The target is the SPOR domain-containing protein from Schekmanbacteria bacterium.

Target sequence: MKYTVEAGFFKNEKFAKSQMEMLIRKGFDARVDKIKENRKWFFSVRIGSFESEKDAVEILEKLRIDVRLKGKIVKI

Starting binder sequence: DLSIEELYEIIMQIADEKDREILRERWKPYKKEQEKLIRELREAPPGSEEAREIAEALAEFLREFKQELRNFLESVMEDKERRRRERERQQ

Folding the sequences together gives this model.
């Protein structure tokens, strides 16, 4: 079972890509995943892929401290 | 309820330099996108479906931007409270 950190969840792809690019500049392994939810497409800004929830929690804390983003852990 | 500009100014007033720099970096792309959407709306034929779609996109963008600023302010305030509690424990 693997975990990722979701930093943002957007309807507009441009905002997701802007956040992803900012996170990459800050040294995060960020990507944008296209997600279908309730028959609509959304864009999730996700960071990394971790075997351990503890590693994902560490990324959450860096996200809060370094960029003031409140993220959440997502199972993948 | 506070406007986007009021939220930005409050954050700039209470934040330390590290957080002000983070906000400035995050603000620029949002402000740039806002200006782009306003320009596109201005250029679209009045009353058109295109104009309606752009206006809706702008409204959604502004709601997201305002919520991001609220989250930022909340994070700054929580951190200041955490630091205050830590200073009290060390006394």
């Amino acid at each position: 079972m693997k975990y990722t950190v979701e930093a943002g969840f957007f309807k507009n792809e441009k905002f997701a890509k802007s956040q992803m690019e900012m996170l990459i500049r800050k040294g995060f392994d960020a990507r944008v995943d296209k997600i279908k939810e309730n028959r609509k497409w959304f864009f999730s800004v996700r960071i990394g892929s971790f075997e351990s929830e503890k590693d994902a929690v560490e990324i959450l804390e860096k996200l809060r401290i370094d960029v003031r983003l409140k993220g959440k852990i997502v199972k993948i | 309820d506070l406007s986007i500009e009021e939220l930005y100014e409050i954050i700039m007033q209470i934040a330390d330099e590290k957080d002000r720099e983070i906000l400035r970096e995050r603000w620029k792309p949002y402000k740039k996108e806002q200006e782009k959407l306003i320009r596109e709306l201005r250029e679209a034929p009045p009353g058109s479906e295109e104009a309606r779609e752009i206006a809706e996109a702008l409204a959604e963008f502004l709601r997201e931007f305002k919520q991001e600023l609220r989250n930022f302010l909340e994070s700054v305030m929580e951190d200041k409270e955490r630091r205050r509690r830590e200073r009290e424990r060390q006394q």

All structures and outcomes here are computed predictions, and nothing has been measured.

## Positions 19 and 68

Q: With glycine in place of the binder's Asp19 and aspartate in place of Glu68, is predicted binding increased, decreased or unchanged?

A: Decreased. In the starting binder, Asp19 forms a salt bridge with target Arg68, while Glu68 only grazes target Phe10, Gln19 and Leu69. The candidate has no reliable pose. Losing the salt bridge may matter, and glycine tends to loosen helices, but neither mutation is tested alone.

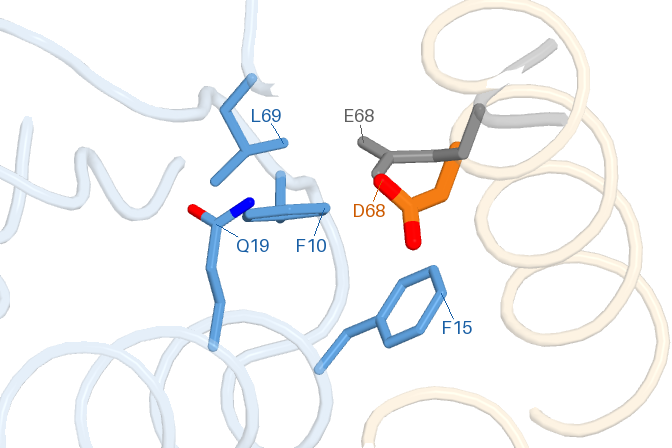
Aspartate (orange) in place of binder Glu68 (gray), with target Phe10, Gln19 and Leu69 (blue). Dashes in these pictures mark polar contacts in a single prediction; some don't hold up in repeat predictions, and the text doesn't count them.

## Positions 22, 26 and 79

Q: How is the modelled bound state affected by glutamate in place of binder Ile22, glycine in place of Arg26 and leucine in place of Asp79?

A: It is destabilised. Originally, Ile22 rests against target Val67, Arg26 hydrogen-bonds to the backbone of target Val67 and Arg68, and Asp79 pairs with target Arg64 and Arg68. None of the replacements offers the same chemistry, though the candidate's placement is too uncertain to show new contacts.

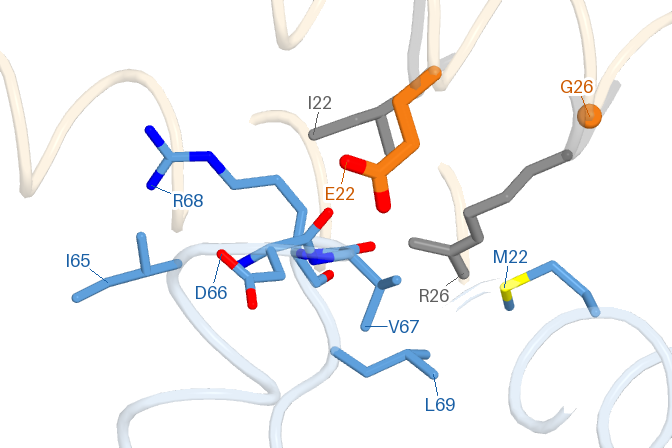
Glutamate and glycine in place of binder Ile22 and Arg26, overlaid on the earlier pose near target Met22, Val67, Arg68 and Leu69.

## Positions 18, 68 and 79

Q: Do alanine in place of binder Lys18, arginine in place of Glu68 and serine in place of Asp79 reduce predicted affinity?

A: Yes, they reduce it. Alanine cannot make Lys18's hydrogen bond to the backbone of target Ile65, and serine lacks the charge that pairs Asp79 with target Arg64 and Arg68. No dependable pose emerges, and each mutation's share is unknown.

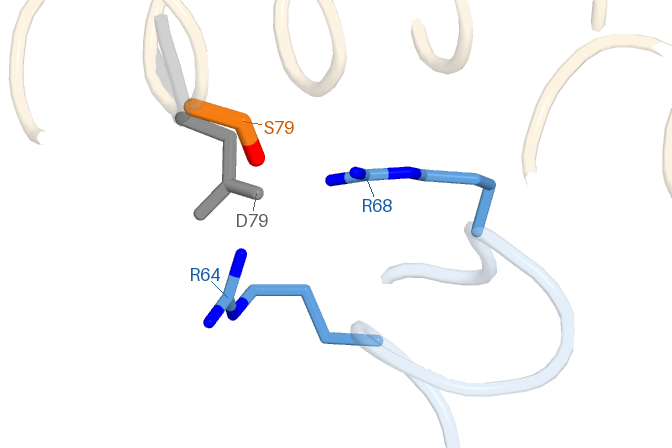
Serine in place of binder Asp79, overlaid on the earlier pose beside target Arg64 and Arg68.

## Positions 29, 61 and 75

Q: What happens to predicted binding with aspartate in place of binder Pro29, alanine in place of Phe61 and arginine in place of Ser75?

A: It decreases. Pro29 only brushes target Ser18, but Phe61 lies against target Phe15 and Ser75 hydrogen-bonds to target Arg68. Alanine offers less nonpolar surface, and the new arginine might repel that target arginine. Both are inferences, since the candidate cannot be placed reliably.

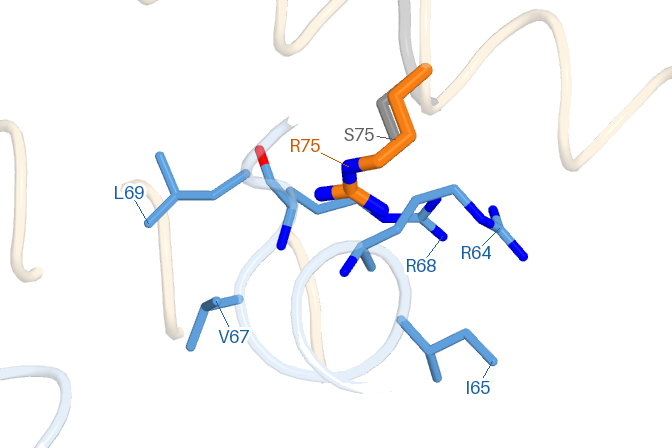
Arginine in place of binder Ser75, overlaid on the earlier pose near target Arg64 and Arg68.

## Position 72

Q: How would you characterise the impact of tryptophan in place of binder Phe72 on the modelled bound state?

A: The bound state is destabilised. Phe72 sits against target Arg68. The larger ring system may not fit there, but there is no trustworthy pose to confirm it.

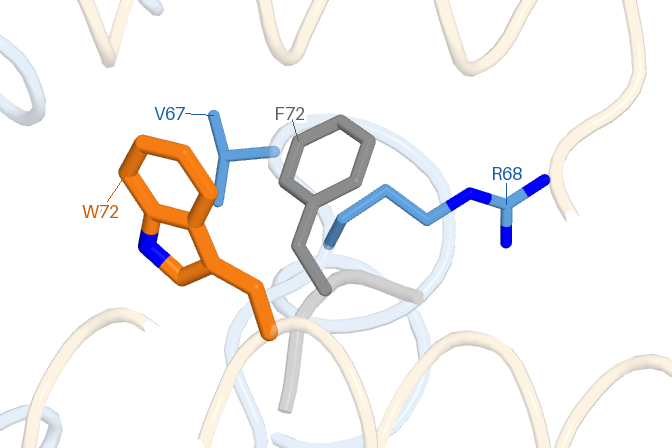
Tryptophan in place of binder Phe72, with target Val67 and Arg68.

## Position 19

Q: Does tryptophan in place of Asp19 reduce the binder's predicted affinity?

A: Yes, it does, so the starting design remains the running best. Tryptophan cannot reproduce Asp19's salt bridge with target Arg68, and the binder's position becomes uncertain. This single mutation suggests that a small acid suits the site better than a bulky ring.

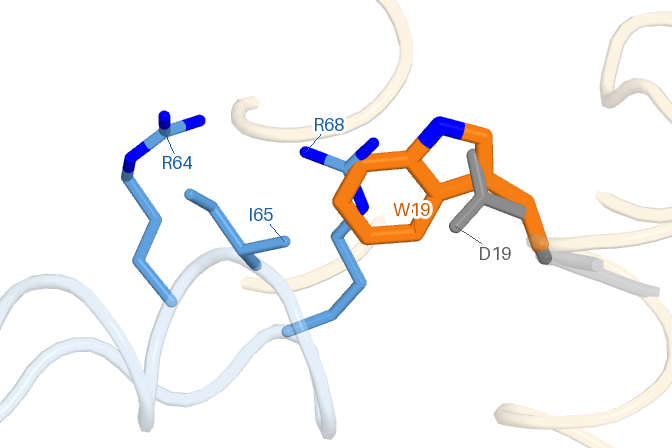
Tryptophan in place of binder Asp19, overlaid on the earlier pose near target Arg64, Ile65 and Arg68.

## Position 71

Q: With phenylalanine in place of binder Asn71, is predicted binding increased, decreased or unchanged?

A: Greatly increased, and this candidate becomes the running best. Asn71 has no steady target contact, whereas the ring packs against target Arg64, Arg68, Leu69 and Lys70. Arginine and lysine have long hydrocarbon stems, which together with leucine probably give the ring a nonpolar bed.

The pose also shifts. Binder Ser75 gains hydrogen bonds to target Arg64 and loses its backbone hydrogen bond to target Arg68. Binder Glu25 loses a salt bridge with target Arg25, and binder Phe61 leaves target Phe15.

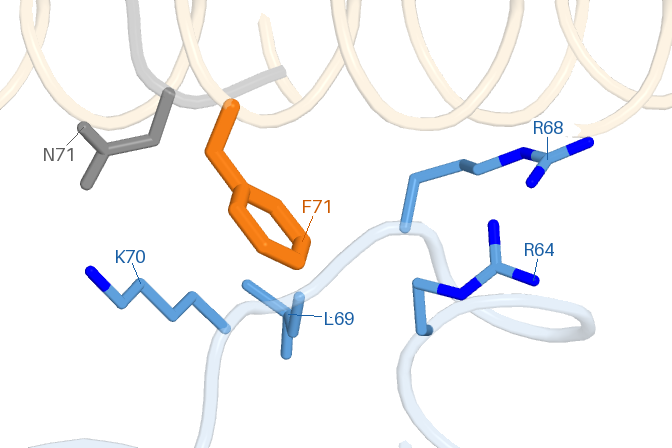
Phenylalanine in place of binder Asn71, with target Arg64, Arg68, Leu69 and Lys70.

## Position 78

Q: What does glutamine in place of binder Glu78 do to the modelled bound state?

A: It leaves it essentially unaltered, and the mutation is not kept. Both side chains only skim target Arg64, so the negative charge apparently contributes little.

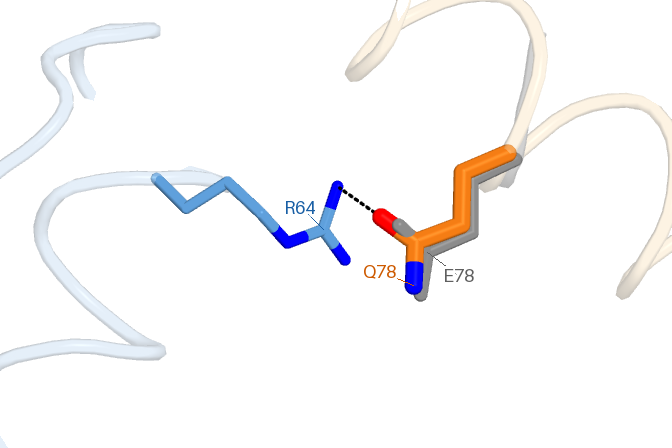
Glutamine in place of binder Glu78, beside target Arg64.

## Positions 26, 33 and 57

Q: Do leucine in place of binder Arg26, methionine in place of Glu33 and serine in place of Ala57 reduce predicted affinity?

A: No, they raise it, and all three join the running best. Leu26 keeps the contact with target Leu69 but gives up a hydrogen bond to the backbone of target Val67. Met33 touches target Asn12 as well as Phe15, whose ring plausibly suits methionine better than glutamate. Ser57 just reaches target Lys11. Elsewhere, binder Glu25 gains contact with target Met22 and salt bridges with target Arg25 and Lys26. No single mutation can take the credit.

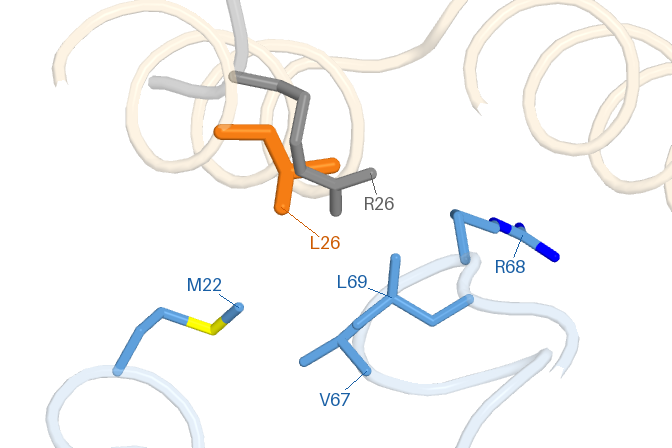
Leucine in place of binder Arg26, with target Met22, Val67, Arg68 and Leu69.

## Positions 18, 74 and 90

Q: How would you classify predicted binding with arginine in place of binder Lys18, alanine in place of Glu74 and aspartate in place of Gln90?

A: About unchanged, so the running best stands. Like lysine, Arg18 hydrogen-bonds to the backbone of target Ile65 and sits near the positive charge of target Arg68. The other two positions make no steady target contact before or after.

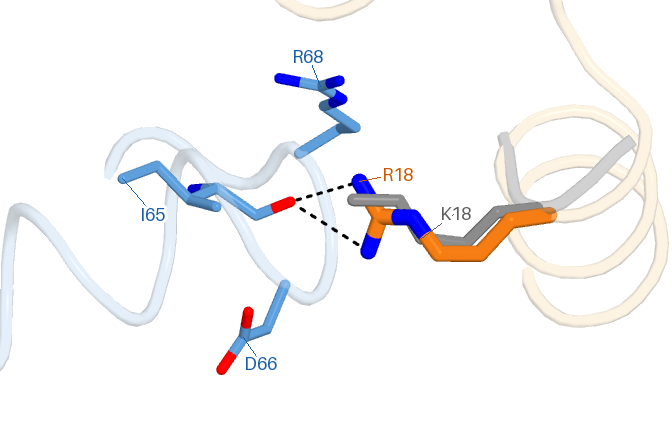
Arginine in place of binder Lys18, with target Ile65, Asp66 and Arg68.

## Positions 68 and 78

Q: How does the modelled bound state respond to histidine in place of binder Glu68 and arginine in place of Glu78?

A: It is stabilised, and both mutations enter the running best. Where Glu68 hardly meets the target, His68 hydrogen-bonds to the backbone of target Val67 and Arg68 and rests on target Leu69. Histidine can donate a hydrogen bond to a backbone carbonyl, which charged glutamate cannot. Arg78 packs against target Arg64 despite their like charges, so either mutation could contribute.

Elsewhere, binder Leu37 meets target Phe15 and binder Ile22 meets target Asp66, while binder Glu25 and Leu26 lose contacts.

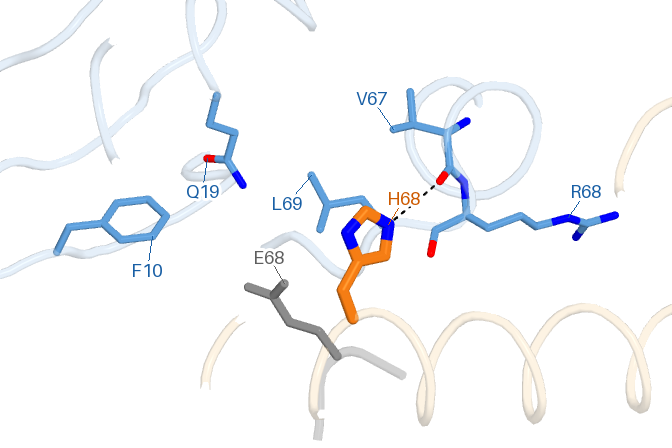
Histidine in place of binder Glu68, with target Phe10, Val67, Arg68 and Leu69.

## Positions 71 and 79

Q: Do histidine in place of binder Phe71 and glutamate in place of Asp79 reduce predicted affinity?

A: Yes, sharply, and neither is kept. His71 still touches target Leu69 and Lys70, adding a hydrogen bond to the latter's backbone, but loses target Arg64 and Arg68. Glu79 loses the salt bridges to those same arginines despite retaining its charge, which suggests that length matters too. The two effects cannot be separated.

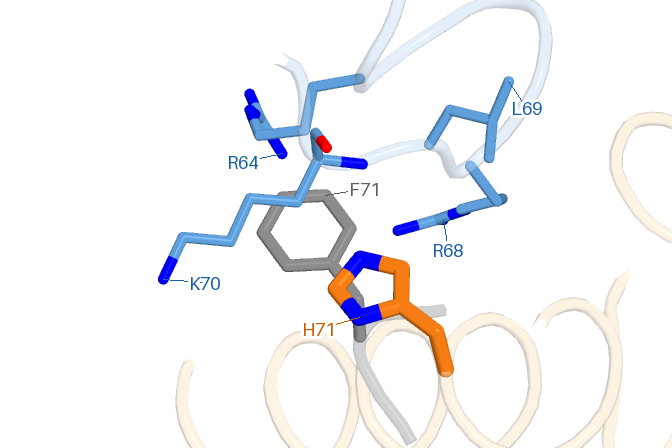
Histidine in place of binder Phe71, with target Arg64, Arg68, Leu69 and Lys70.

## Position 61

Q: Is predicted binding increased, decreased or unchanged by leucine in place of binder Phe61?

A: Roughly unchanged, and Phe61 stays. In the running best it again lies against target Phe15, and leucine does likewise, while binder Met33 adds contact with target Ser18. A sizeable nonpolar side chain seems sufficient here, aromatic or not.

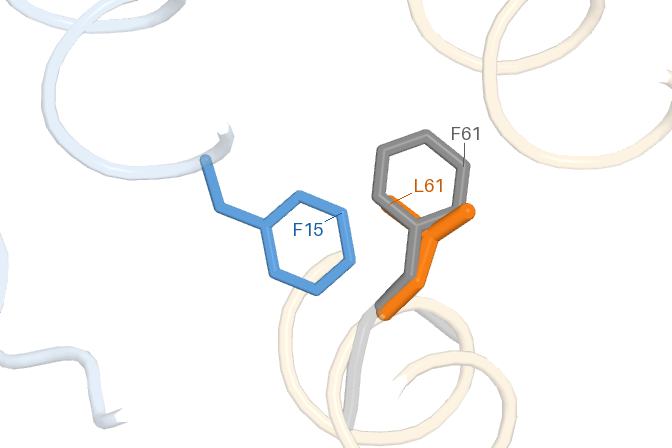
Leucine in place of binder Phe61, beside target Phe15.

## Positions 60 and 71

Q: What is the impact on the modelled bound state of methionine in place of both Glu60 and Phe71 in the binder?

A: It is strongly destabilised, and the running best stands. Glu60 lies against target Phe10, Lys11 and Phe15 and hydrogen-bonds to the backbone of target Lys11 and Asn12, whereas Met60 only rests on Asn12. Met71 merely grazes target Leu69, giving up the ring's broad contact. Binder Met33 and Leu37 also leave target Phe15, and new contacts from binder Pro29 and Tyr30 apparently do not compensate. Either mutation, or both, could be responsible.

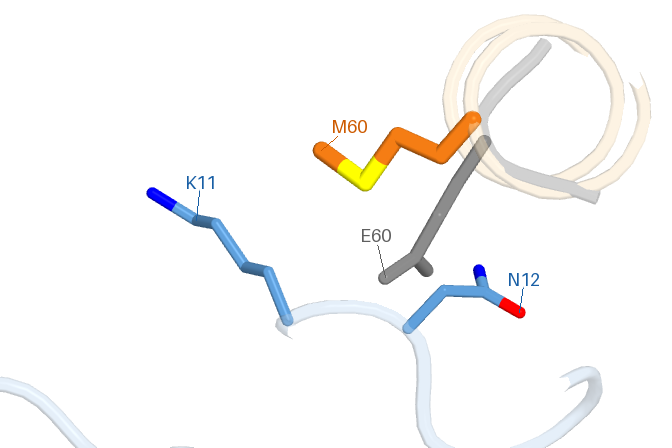
Methionine in place of binder Glu60 near target Lys11 and Asn12, with the old binder overlaid on the new pose.

## Position 79

Q: Does valine in place of Asp79 reduce the binder's predicted affinity?

A: Yes, it reduces it, so Asp79 stays. Valine loses the salt bridges with target Arg64 and Arg68, and binder Ser75 loses hydrogen bonds to both. The aspartate probably helps hold these flexible arginines where neighbouring binder residues can reach them.

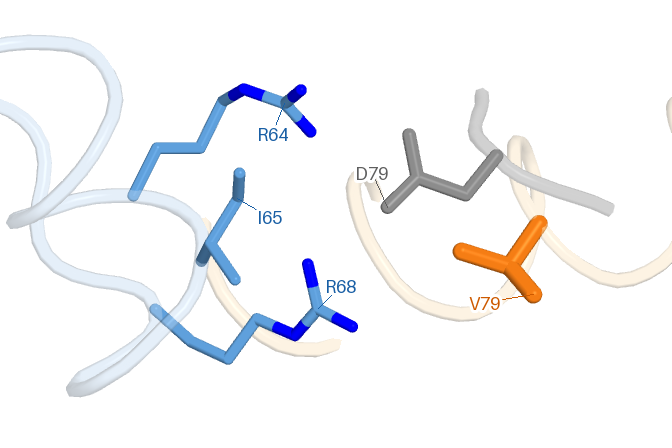
Valine in place of binder Asp79, with target Arg64, Ile65 and Arg68.

## Positions 18 and 56

Q: How would you classify predicted binding with serine in place of binder Lys18 and aspartate in place of Glu56?

A: About unchanged, and neither is carried forward. Ser18 drops the hydrogen bond to the backbone of target Ile65, and Asp56 drops a faint contact with target Lys11. Both contacts appear dispensable.

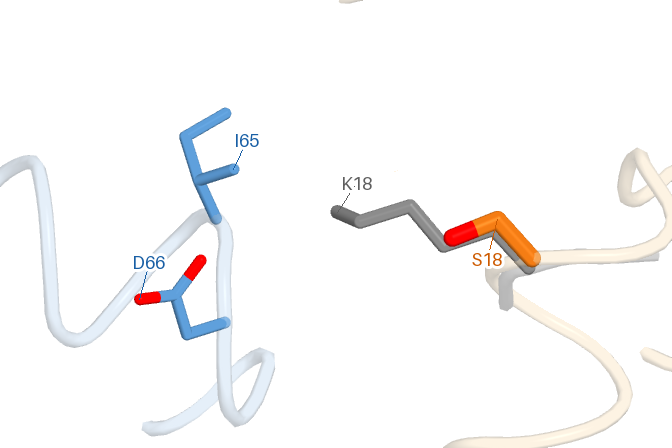
Serine in place of binder Lys18, with target Ile65 and Asp66.

## Position 71 revisited

Q: How would you characterise the modelled bound state with tyrosine in place of binder Phe71?

A: Essentially unaltered, so Phe71 stays. Tyrosine covers the same target residues, Arg64, Arg68, Leu69 and Lys70. The shared six-membered ring seems to do the work, with the hydroxyl simply tolerated.

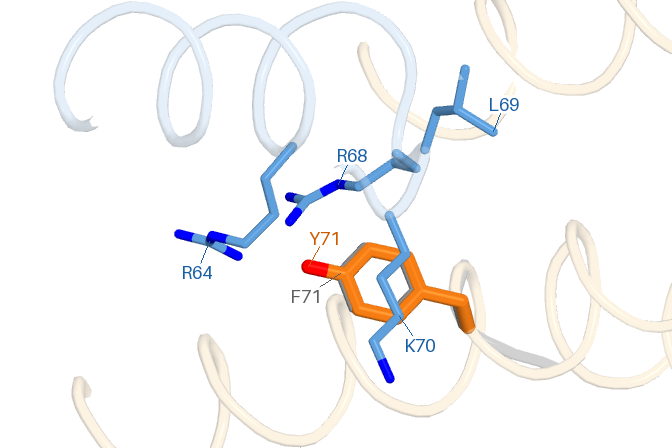
Tyrosine in place of binder Phe71, with target Arg64, Arg68, Leu69 and Lys70.

## What the predictions favour

The overall best has leucine in place of Arg26, methionine in place of Glu33, serine in place of Ala57, histidine in place of Glu68, phenylalanine in place of Asn71 and arginine in place of Glu78. It is predicted to bind far better than the start, with a confidently modelled interface.

Final binder sequence: DLSIEELYEIIMQIADEKDREILRELWKPYKKMQEKLIRELREAPPGSEEAREIAESLAEFLREFKQHLRFFLESVMRDKERRRRERERQQ

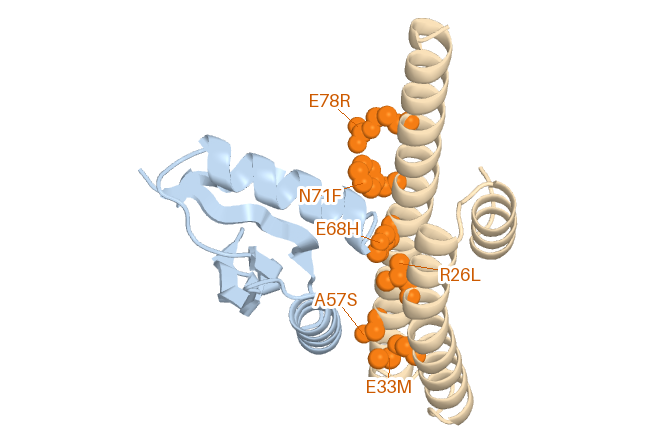
The final complex, with the target pale blue, the binder pale orange and the mutated side chains as orange spheres.

The predictions chiefly favour a binder that engages the target from Arg64 to Lys70. Binder position 71 does best with phenylalanine or tyrosine. Aspartates at 19 and 79 supply salt bridges to the target's arginines, supported by binder Phe72 and Ser75. Binder His68 adds hydrogen bonds to the target backbone, although its benefit is seen only together with Arg78.

Around target Phe15, the favoured design has nonpolar side chains at binder positions 33, 37 and 61, while binder Ser57 and Glu60 hydrogen-bond to the nearby target loop. Binder positions 18, 56, 74 and 90 appear tolerant of change.

The predictions argue against tryptophan at binder position 19 or 72, at least in the starting design, and against valine at 79. Glutamate at 79, histidine or methionine at 71 and methionine at 60 also look best avoided, though each is seen only alongside another mutation.